Scientist: How does an antibody grip a surface where oily helical side chains lie among acidic ones, which are costly to bury without a partner? The target is a DUF2750 domain-containing protein from Ferrimonas.

Target sequence: MINMNTVSDTVKRFVDATFEGRGFWGLTKGDEWVICDSAQFENADVLPLWSSESAAREHCVEEWEEYEVAMIPLEDFFEIWLNELNQDGVLIGCDWQLSLDGEEIDAMELAKLYQA

Starting antibody Fv: VH: QVQLVQSGGEVKKPGASVKVSCKASGYNSDFHRRSWVRQAPGQGLEWMGWIFPFLGFTNYEQKFQGRVTMTTDTSTGTAYMELRSLTSDDTAVYYCARVVPRKRKYPGSYTLGVWGQGTTVTVSS VL: DIQLTQSPDSLAVSLGERATINCKSSQSLVDSASGKNRLAWYQQKPGQPPKLLIYWASTRASGVPDRFSGSGSGTDFTLTISSLQAEDVAVYYCQQYHNTLFTFGGGTKVDIK

In silico complex, binder last:
Amino acid sequence: MINMNTVSDTVKRFVDATFEGRGFWGLTKGDEWVICDSAQFENADVLPLWSSESAAREHCVEEWEEYEVAMIPLEDFFEIWLNELNQDGVLIGCDWQLSLDGEEIDAMELAKLYQA
Amino acid sequence: QVQLVQSGGEVKKPGASVKVSCKASGYNSDFHRRSWVRQAPGQGLEWMGWIFPFLGFTNYEQKFQGRVTMTTDTSTGTAYMELRSLTSDDTAVYYCARVVPRKRKYPGSYTLGVWGQGTTVTVSS
Amino acid sequence: DIQLTQSPDSLAVSLGERATINCKSSQSLVDSASGKNRLAWYQQKPGQPPKLLIYWASTRASGVPDRFSGSGSGTDFTLTISSLQAEDVAVYYCQQYHNTLFTFGGGTKVDIK
């Protein structure tokens, strides 16, 4: 059971903004999405996602310069992405700033926050 | 074992409304869009819209905007499609269908892979 | 709004012969990121709901016989039944899922000659 009182303000705002915008924004090149190493867990991957197109576009610099911003609609996330991310143990990075130090959350735990 | 079972056929007069049900079983229906597609006698398939039960989001084809309402009862896994102000042009078989995801690697790659048996709605005076 | 035009409207083919059905889209169905065409084909027999045959223009759905094949790219697509069987008598529909709206073609009825 998720305790909303222990979820960070950053994750709460991310959930609210993506619900209102009906999607997540990420970085893609062809069919390749940006994946980062987890700061919290050895050998875990993170899919960094943003709650706005402009926030994601700020990250199309340096090694990610050739990536494009693409939206994952919420319905696609729940229908397709969630199961695959969970099977692969991929965490979600929530509205990371350019420092790339930011919140990471389990994909299933993130999904539960949309039912609150 | 994944099934969509629809309510029985109905006969309606012009100006009335019809509400067709579509009960899902064999999967967690909250996380999967339910589409509605109709087919007039001797005619092709016409997509009407979808509902995403988990969040209550809907998307209606422009032709039906204002006349159609799609809802769900997530406790029973049942989706409903209500069509108002019926005319004889609305005489059709109404299908519900589940959106079936293909692969995340190809975003937006989804199809209508599971269909209900259809519900015949006849509008006559 | 994407329009799909199928041809012919109906087709009579002898058992064991090739049936060819065309679908033309008003806009390209190519997803620029993946290069995949977001077009599906459905088979509908009398009194039954449609059944998915082909997706991504050319990928057969599970359980669909090898005699069914899809081809084409961009705006022009083809469904081919290489050796028509009695159970293939049906109406065939193309369908696009390139944007948030689903659009069906008008259908092509296939009968035995």

Colleague: Every structure and binding effect discussed here is computed, not measured. Numbering runs sequentially along each chain.

Scientist: Is it favourable to change heavy arginine 33 to proline, phenylalanine 54 to tyrosine and tyrosine 110 to leucine together?

Colleague: No, it is predicted to be unfavourable, and the model cannot place this design reliably. Originally, Arg33 in CDR-H1 forms salt bridges with target Asp76 and Glu79, Phe54 in CDR-H2 rests on target Phe78, Tyr114 and Gln115, and Tyr110 in CDR-H3 only grazes the surface. Losing the positive charge may hurt, but the three effects cannot be separated.

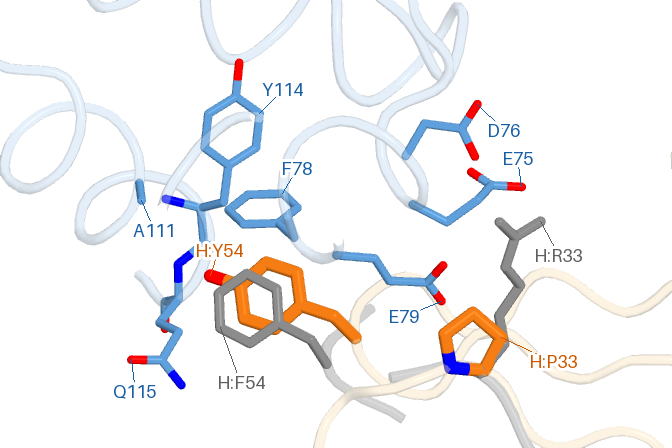
Heavy arginine 33 to proline and phenylalanine 54 to tyrosine, overlaid on the earlier pose near target Asp76, Phe78 and Glu79, with old side chains gray, new ones orange and the target blue. Throughout, dashed lines are the polar contacts of just the one model drawn; the text goes by what most predictions agree on, which may be fewer bonds.

Scientist: Would heavy valine 99 to leucine make binding worse or better?

Colleague: Better, by prediction, so it becomes the best design so far. Both residues lie against target Glu79 from CDR-H3, and heavy Pro107 now meets target Trp81. The longer side chain may help settle the loop.

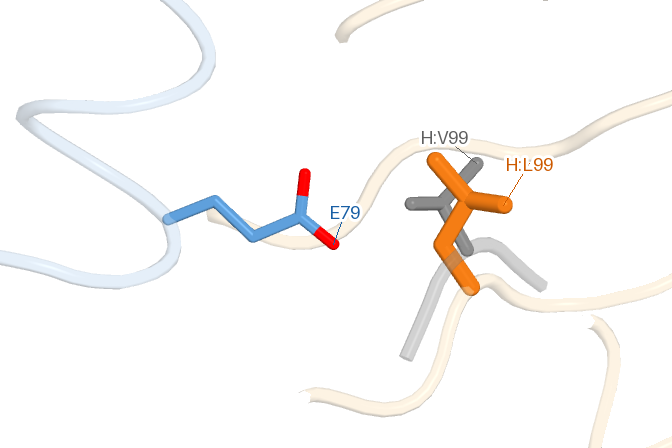
Heavy valine 99 to leucine, beside target Glu79.

Scientist: Is the heavy phenylalanine 52 to leucine design going to bind worse?

Colleague: Yes, far worse in the prediction. The CDR-H2 ring sits against target Glu75 and Phe78, whereas leucine yields no dependable pose. Being hydrophobic seems insufficient here, and a broad, flat ring probably matters.

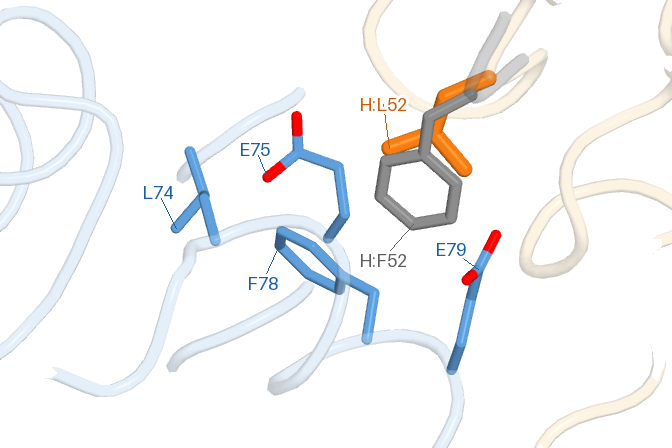
Heavy phenylalanine 52 to leucine, near target Glu75 and Phe78.

Scientist: Would swapping in light alanine 33 to isoleucine improve on the best design so far?

Colleague: No, it is a lateral move in predicted binding and is set aside. Alanine in CDR-L1 skims target Gly30 and Asp31, while isoleucine reaches target Thr28 and Ala70. Heavy Arg33 gains a salt bridge to target Glu75, but heavy-chain contacts with target Tyr114 and Trp81 disappear, perhaps cancelling the gains.

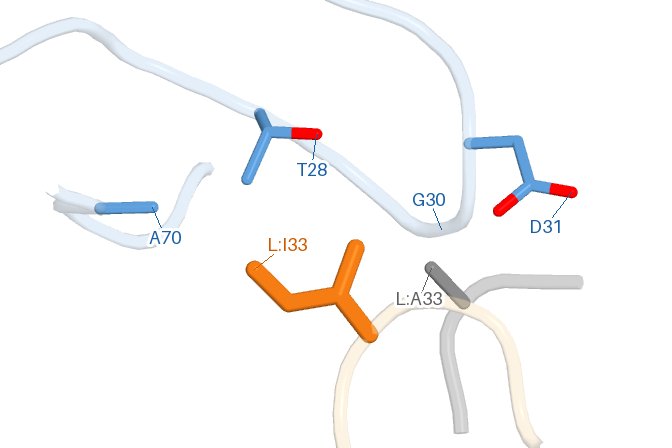
Light alanine 33 to isoleucine, among target Thr28, Gly30, Asp31 and Ala70.

Scientist: Could you say whether heavy leucine 55 to isoleucine is favourable?

Colleague: It is predicted to be strongly unfavourable. Leucine in CDR-H2 nestles among target Phe19, Leu74 and Phe78, and with isoleucine the pose is uncertain. Isoleucine is just as oily but branches nearer the backbone, which suggests that shape matters in this patch.

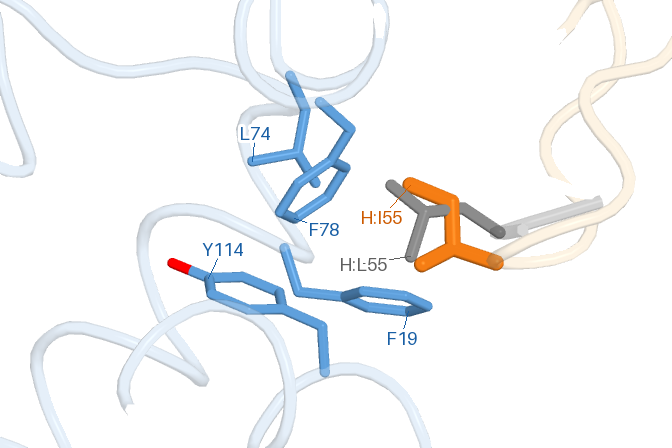
Heavy leucine 55 to isoleucine, with target Phe19, Leu74 and Phe78.

Scientist: Would combining heavy phenylalanine 52 to asparagine, leucine 99 to methionine and proline 101 to valine be worse or better?

Colleague: Far worse, the model says, with no trustworthy placement. Beforehand, Leu99 leans on target Glu79 and its CDR-H3 neighbour Pro101 brushes it. Removing the Phe52 ring from target Glu75 and Phe78 could suffice, given the leucine result, though the other changes may contribute.

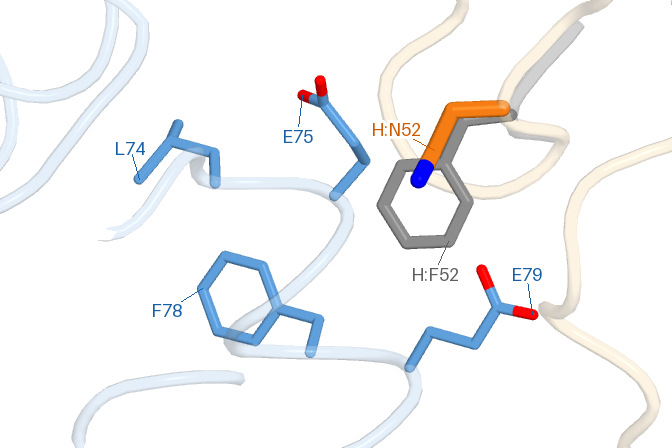
Heavy phenylalanine 52 to asparagine, overlaid on the earlier pose near target Glu75 and Phe78.

Scientist: Will heavy arginine 102 to glycine bind worse?

Colleague: No, it is expected to bind better and is carried forward. Neither residue keeps a steady hold on the target, although heavy Tyr110 now settles against target Asp76. Glycine may let CDR-H3 bend more comfortably, but direct contacts do not explain the gain.

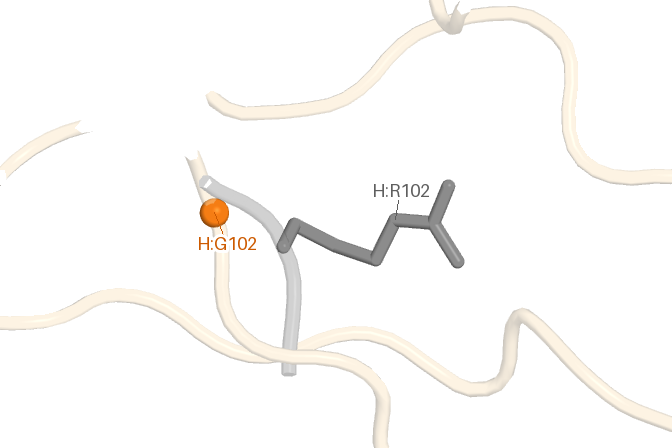
Heavy arginine 102 to glycine, with no target residue close enough to be drawn.

Scientist: Would heavy proline 107 to valine be an improvement?

Colleague: No, predicted binding stays level, so proline remains. In the best design so far, this CDR-H3 proline touches target Asp31, Trp33 and Trp81, while valine merely grazes target Ile80. Those contacts appear dispensable.

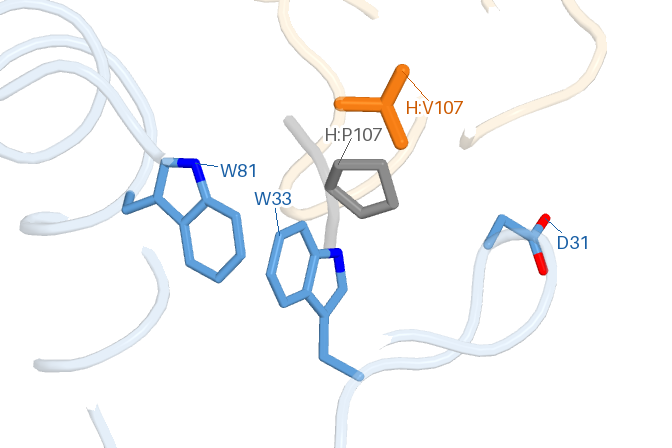
Heavy proline 107 to valine, near target Asp31, Trp33 and Trp81.

Scientist: Is light serine 34 to alanine favourable?

Colleague: It is computed to be neutral and is not kept. Both small CDR-L1 residues only skirt target Gly30 and Asp31, so the hydroxyl probably does little there.

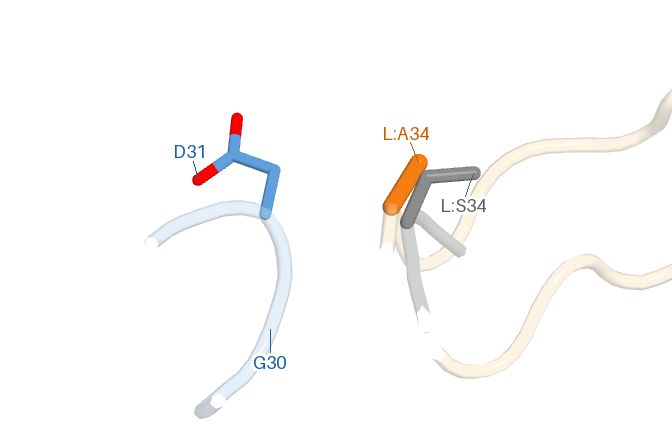
Light serine 34 to alanine, beside target Gly30 and Asp31.

Scientist: Hypothetically, would heavy phenylalanine 57 to aspartate weaken or strengthen binding?

Colleague: It is predicted to weaken it greatly. The CDR-H2 ring covers target Phe19, Arg22 and Leu74, and the aspartate design finds no convincing pose. Despite the nearby arginine, a short, charged side chain probably suits this oily surface poorly.

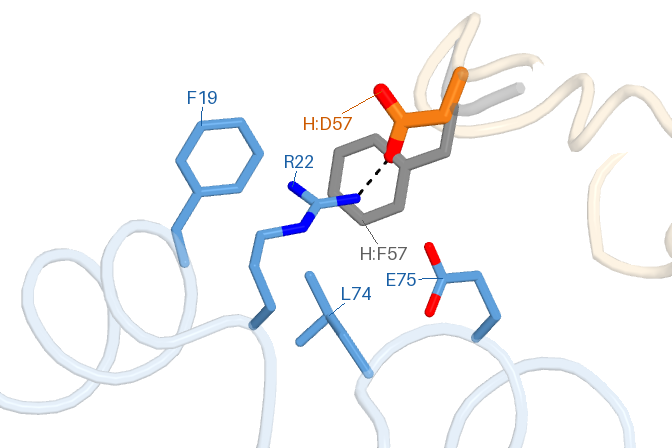
Heavy phenylalanine 57 to aspartate, near target Phe19, Arg22 and Leu74.

Scientist: Is heavy arginine 33 to glycine going to bind worse?

Colleague: Yes, far worse by prediction, and its position on the target is unresolved. Arginine lies along target Glu75, pairs with target Asp76 and Glu79, and hydrogen-bonds to the latter through a backbone atom. Glycine, like proline earlier, has neither the reach nor the charge, likely leaving these acids without their partner.

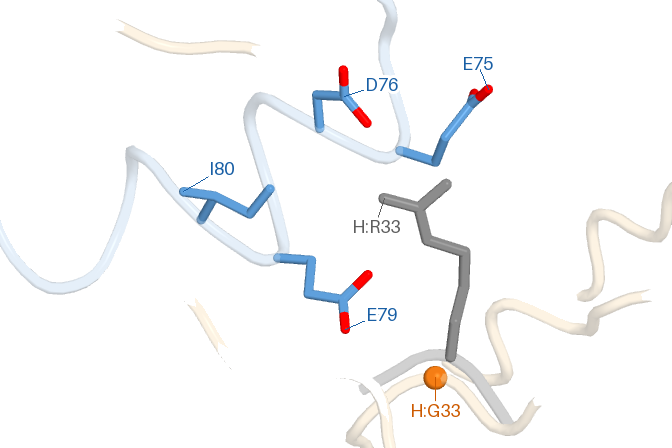
Heavy arginine 33 to glycine, overlaid on the earlier pose by target Glu75, Asp76 and Glu79.

Scientist: Would heavy proline 107 to valine, with light alanine 33 to isoleucine and threonine 100 to arginine, improve matters?

Colleague: Yes, it is a large predicted improvement and becomes the best design so far. In CDR-L3, threonine hardly reaches target Glu75, but arginine forms a salt bridge with it. Light Ile33 trades alanine's backbone hydrogen bond to target Thr28 for one to target Asp31, and rests on target Trp33 and Ala70. Heavy Val107 again gives up proline's contacts, and heavy Phe31 leaves target Phe78. The valine and isoleucine are each neutral alone, which hints at the arginine, but it is never tested separately and the three may cooperate.

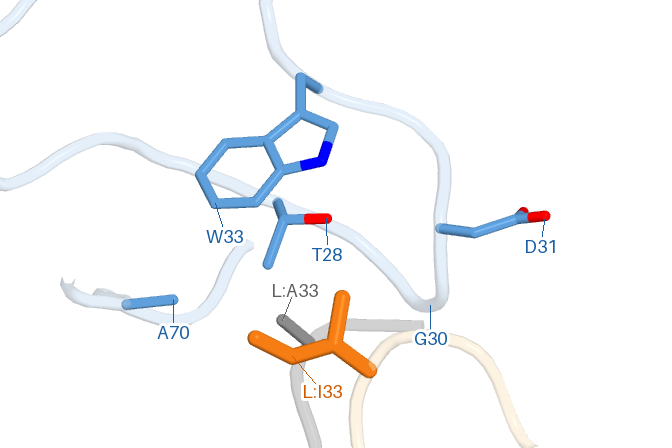
Light alanine 33 to isoleucine, with target Thr28, Asp31, Trp33 and Ala70.

Scientist: Are heavy phenylalanine 31 to tryptophan, phenylalanine 52 to glycine and tyrosine 106 to leucine favourable together?

Colleague: No, they are predicted to be very unfavourable, leaving no reliable pose. Before the changes, Phe31 in CDR-H1 touches target Leu82, while Tyr106 in CDR-H3 lies on target Trp81, Glu84 and Leu85 and hydrogen-bonds to target Asp88. Leucine cannot make that bond, but the Phe52 ring is gone too, so the blame cannot be divided.

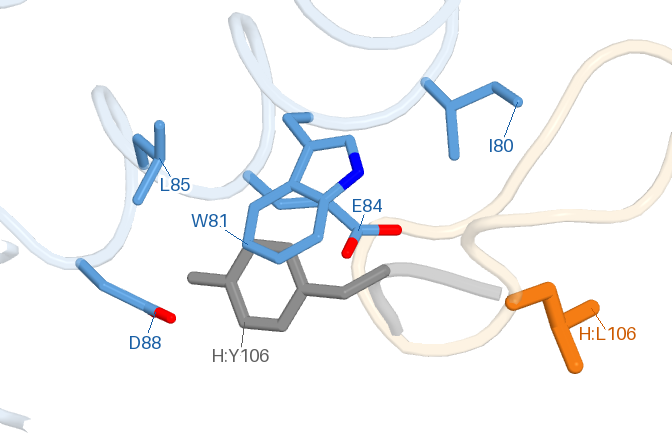
Heavy tyrosine 106 to leucine, overlaid on the earlier pose near target Trp81, Glu84, Leu85 and Asp88.

Scientist: Would heavy phenylalanine 57 to isoleucine be worse or better?

Colleague: Neither, in the prediction, so phenylalanine stays. Isoleucine keeps target Phe19 and Arg22 but loses target Leu74, while heavy Thr58 gains a backbone hydrogen bond to that arginine. Taken with the aspartate result, this suggests the position needs hydrophobic bulk, though not necessarily a ring.

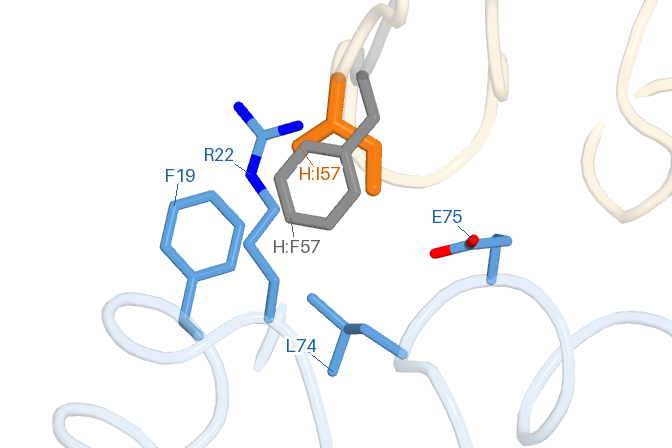
Heavy phenylalanine 57 to isoleucine, near target Phe19, Arg22 and Leu74.

Scientist: Is heavy glycine 108 to arginine going to bind worse?

Colleague: Yes, it is modelled as far worse. The CDR-H3 glycine sits just off target Ile80. Arginine only brushes target Met71, Asp76 and Trp81, forming no salt bridge, while heavy His32 loses target Glu79 and heavy Leu55 loses target Tyr114. The bulk may disturb the loop or the docking.

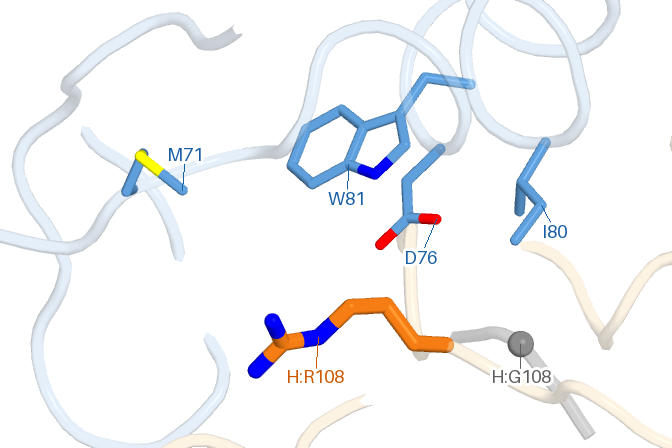
Heavy glycine 108 to arginine, among target Met71, Asp76, Ile80 and Trp81.

Scientist: Would swapping in heavy arginine 104 to proline be an improvement?

Colleague: No, it is a large predicted setback. This CDR-H3 arginine now forms a salt bridge with target Asp31, whereas proline makes no lasting contact, and CDR-H2 loses touches on target Ala111 and Tyr114. The missing charge pair is a likely cause, and proline may also constrain the loop.

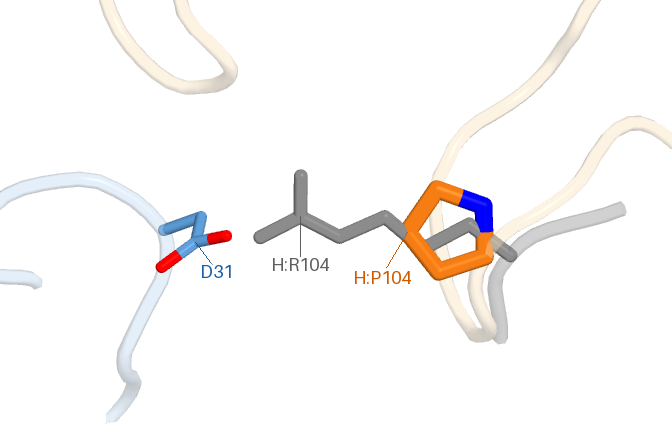
Heavy arginine 104 to proline, beside target Asp31.

Scientist: Is it favourable to combine heavy phenylalanine 31 to aspartate and arginine 104 to serine with light serine 34 to alanine?

Colleague: No, predicted binding is far worse. Heavy Asp31 gives up target Leu82 and sits near target Glu79, where like charges could repel. Heavy Ser104 loses the salt bridge to target Asp31, and light Ala34 stays peripheral. The heavy changes are the likelier causes, though neither is isolated.

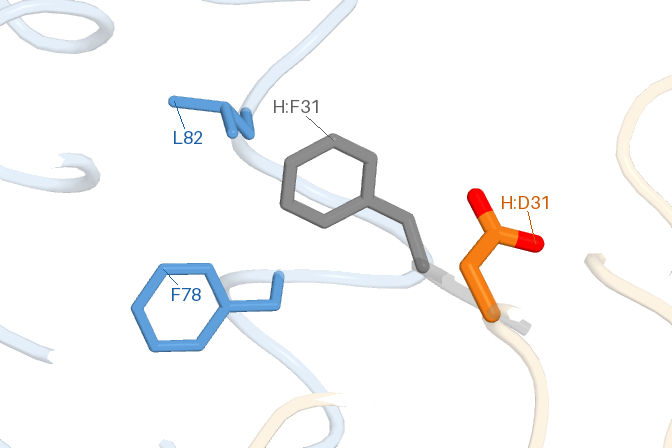
Heavy phenylalanine 31 to aspartate, near target Phe78 and Leu82.

Scientist: Which design is best overall?

Colleague: The one carrying heavy valine 99 to leucine, arginine 102 to glycine and proline 107 to valine, plus light alanine 33 to isoleucine and threonine 100 to arginine. It is predicted to bind far better than the start, with a confidently modelled interface.

Final sequence: VH: QVQLVQSGGEVKKPGASVKVSCKASGYNSDFHRRSWVRQAPGQGLEWMGWIFPFLGFTNYEQKFQGRVTMTTDTSTGTAYMELRSLTSDDTAVYYCARLVPGKRKYVGSYTLGVWGQGTTVTVSS VL: DIQLTQSPDSLAVSLGERATINCKSSQSLVDSISGKNRLAWYQQKPGQPPKLLIYWASTRASGVPDRFSGSGSGTDFTLTISSLQAEDVAVYYCQQYHNRLFTFGGGTKVDIK

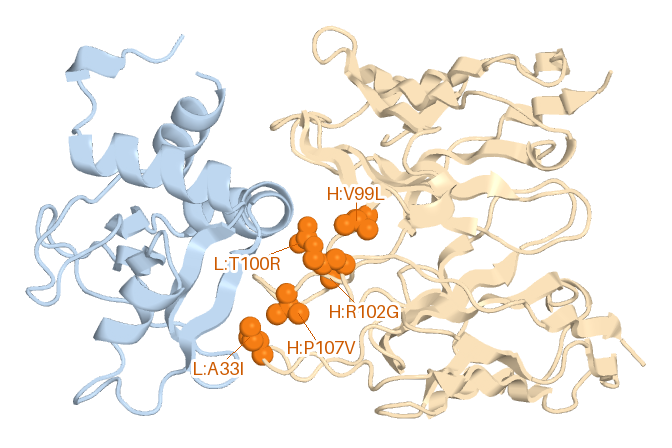
The whole final complex, with the target pale blue, the binder pale orange and side chains that differ from the start as orange spheres.

Scientist: What does this target want from a binder?

Colleague: The predictions favour closely fitted hydrophobic side chains over target Phe19, Leu74 and Phe78: an aromatic ring at heavy 52, leucine at heavy 55, and phenylalanine or isoleucine at heavy 57. They also favour positive charges that reach specific acids, with heavy Arg33 at target Asp76 and Glu79, heavy Arg104 at target Asp31, and probably light Arg100 at target Glu75. Heavy Phe54 and Tyr106 add broad contacts, though neither is tested alone. In CDR-H3, leucine is preferred at 99 and glycine at 102 and 108. Avoid removing the paired arginines, putting an acid on the oily patch, assuming similar hydrophobic residues are interchangeable, or adding a bulky charge where it finds no partner.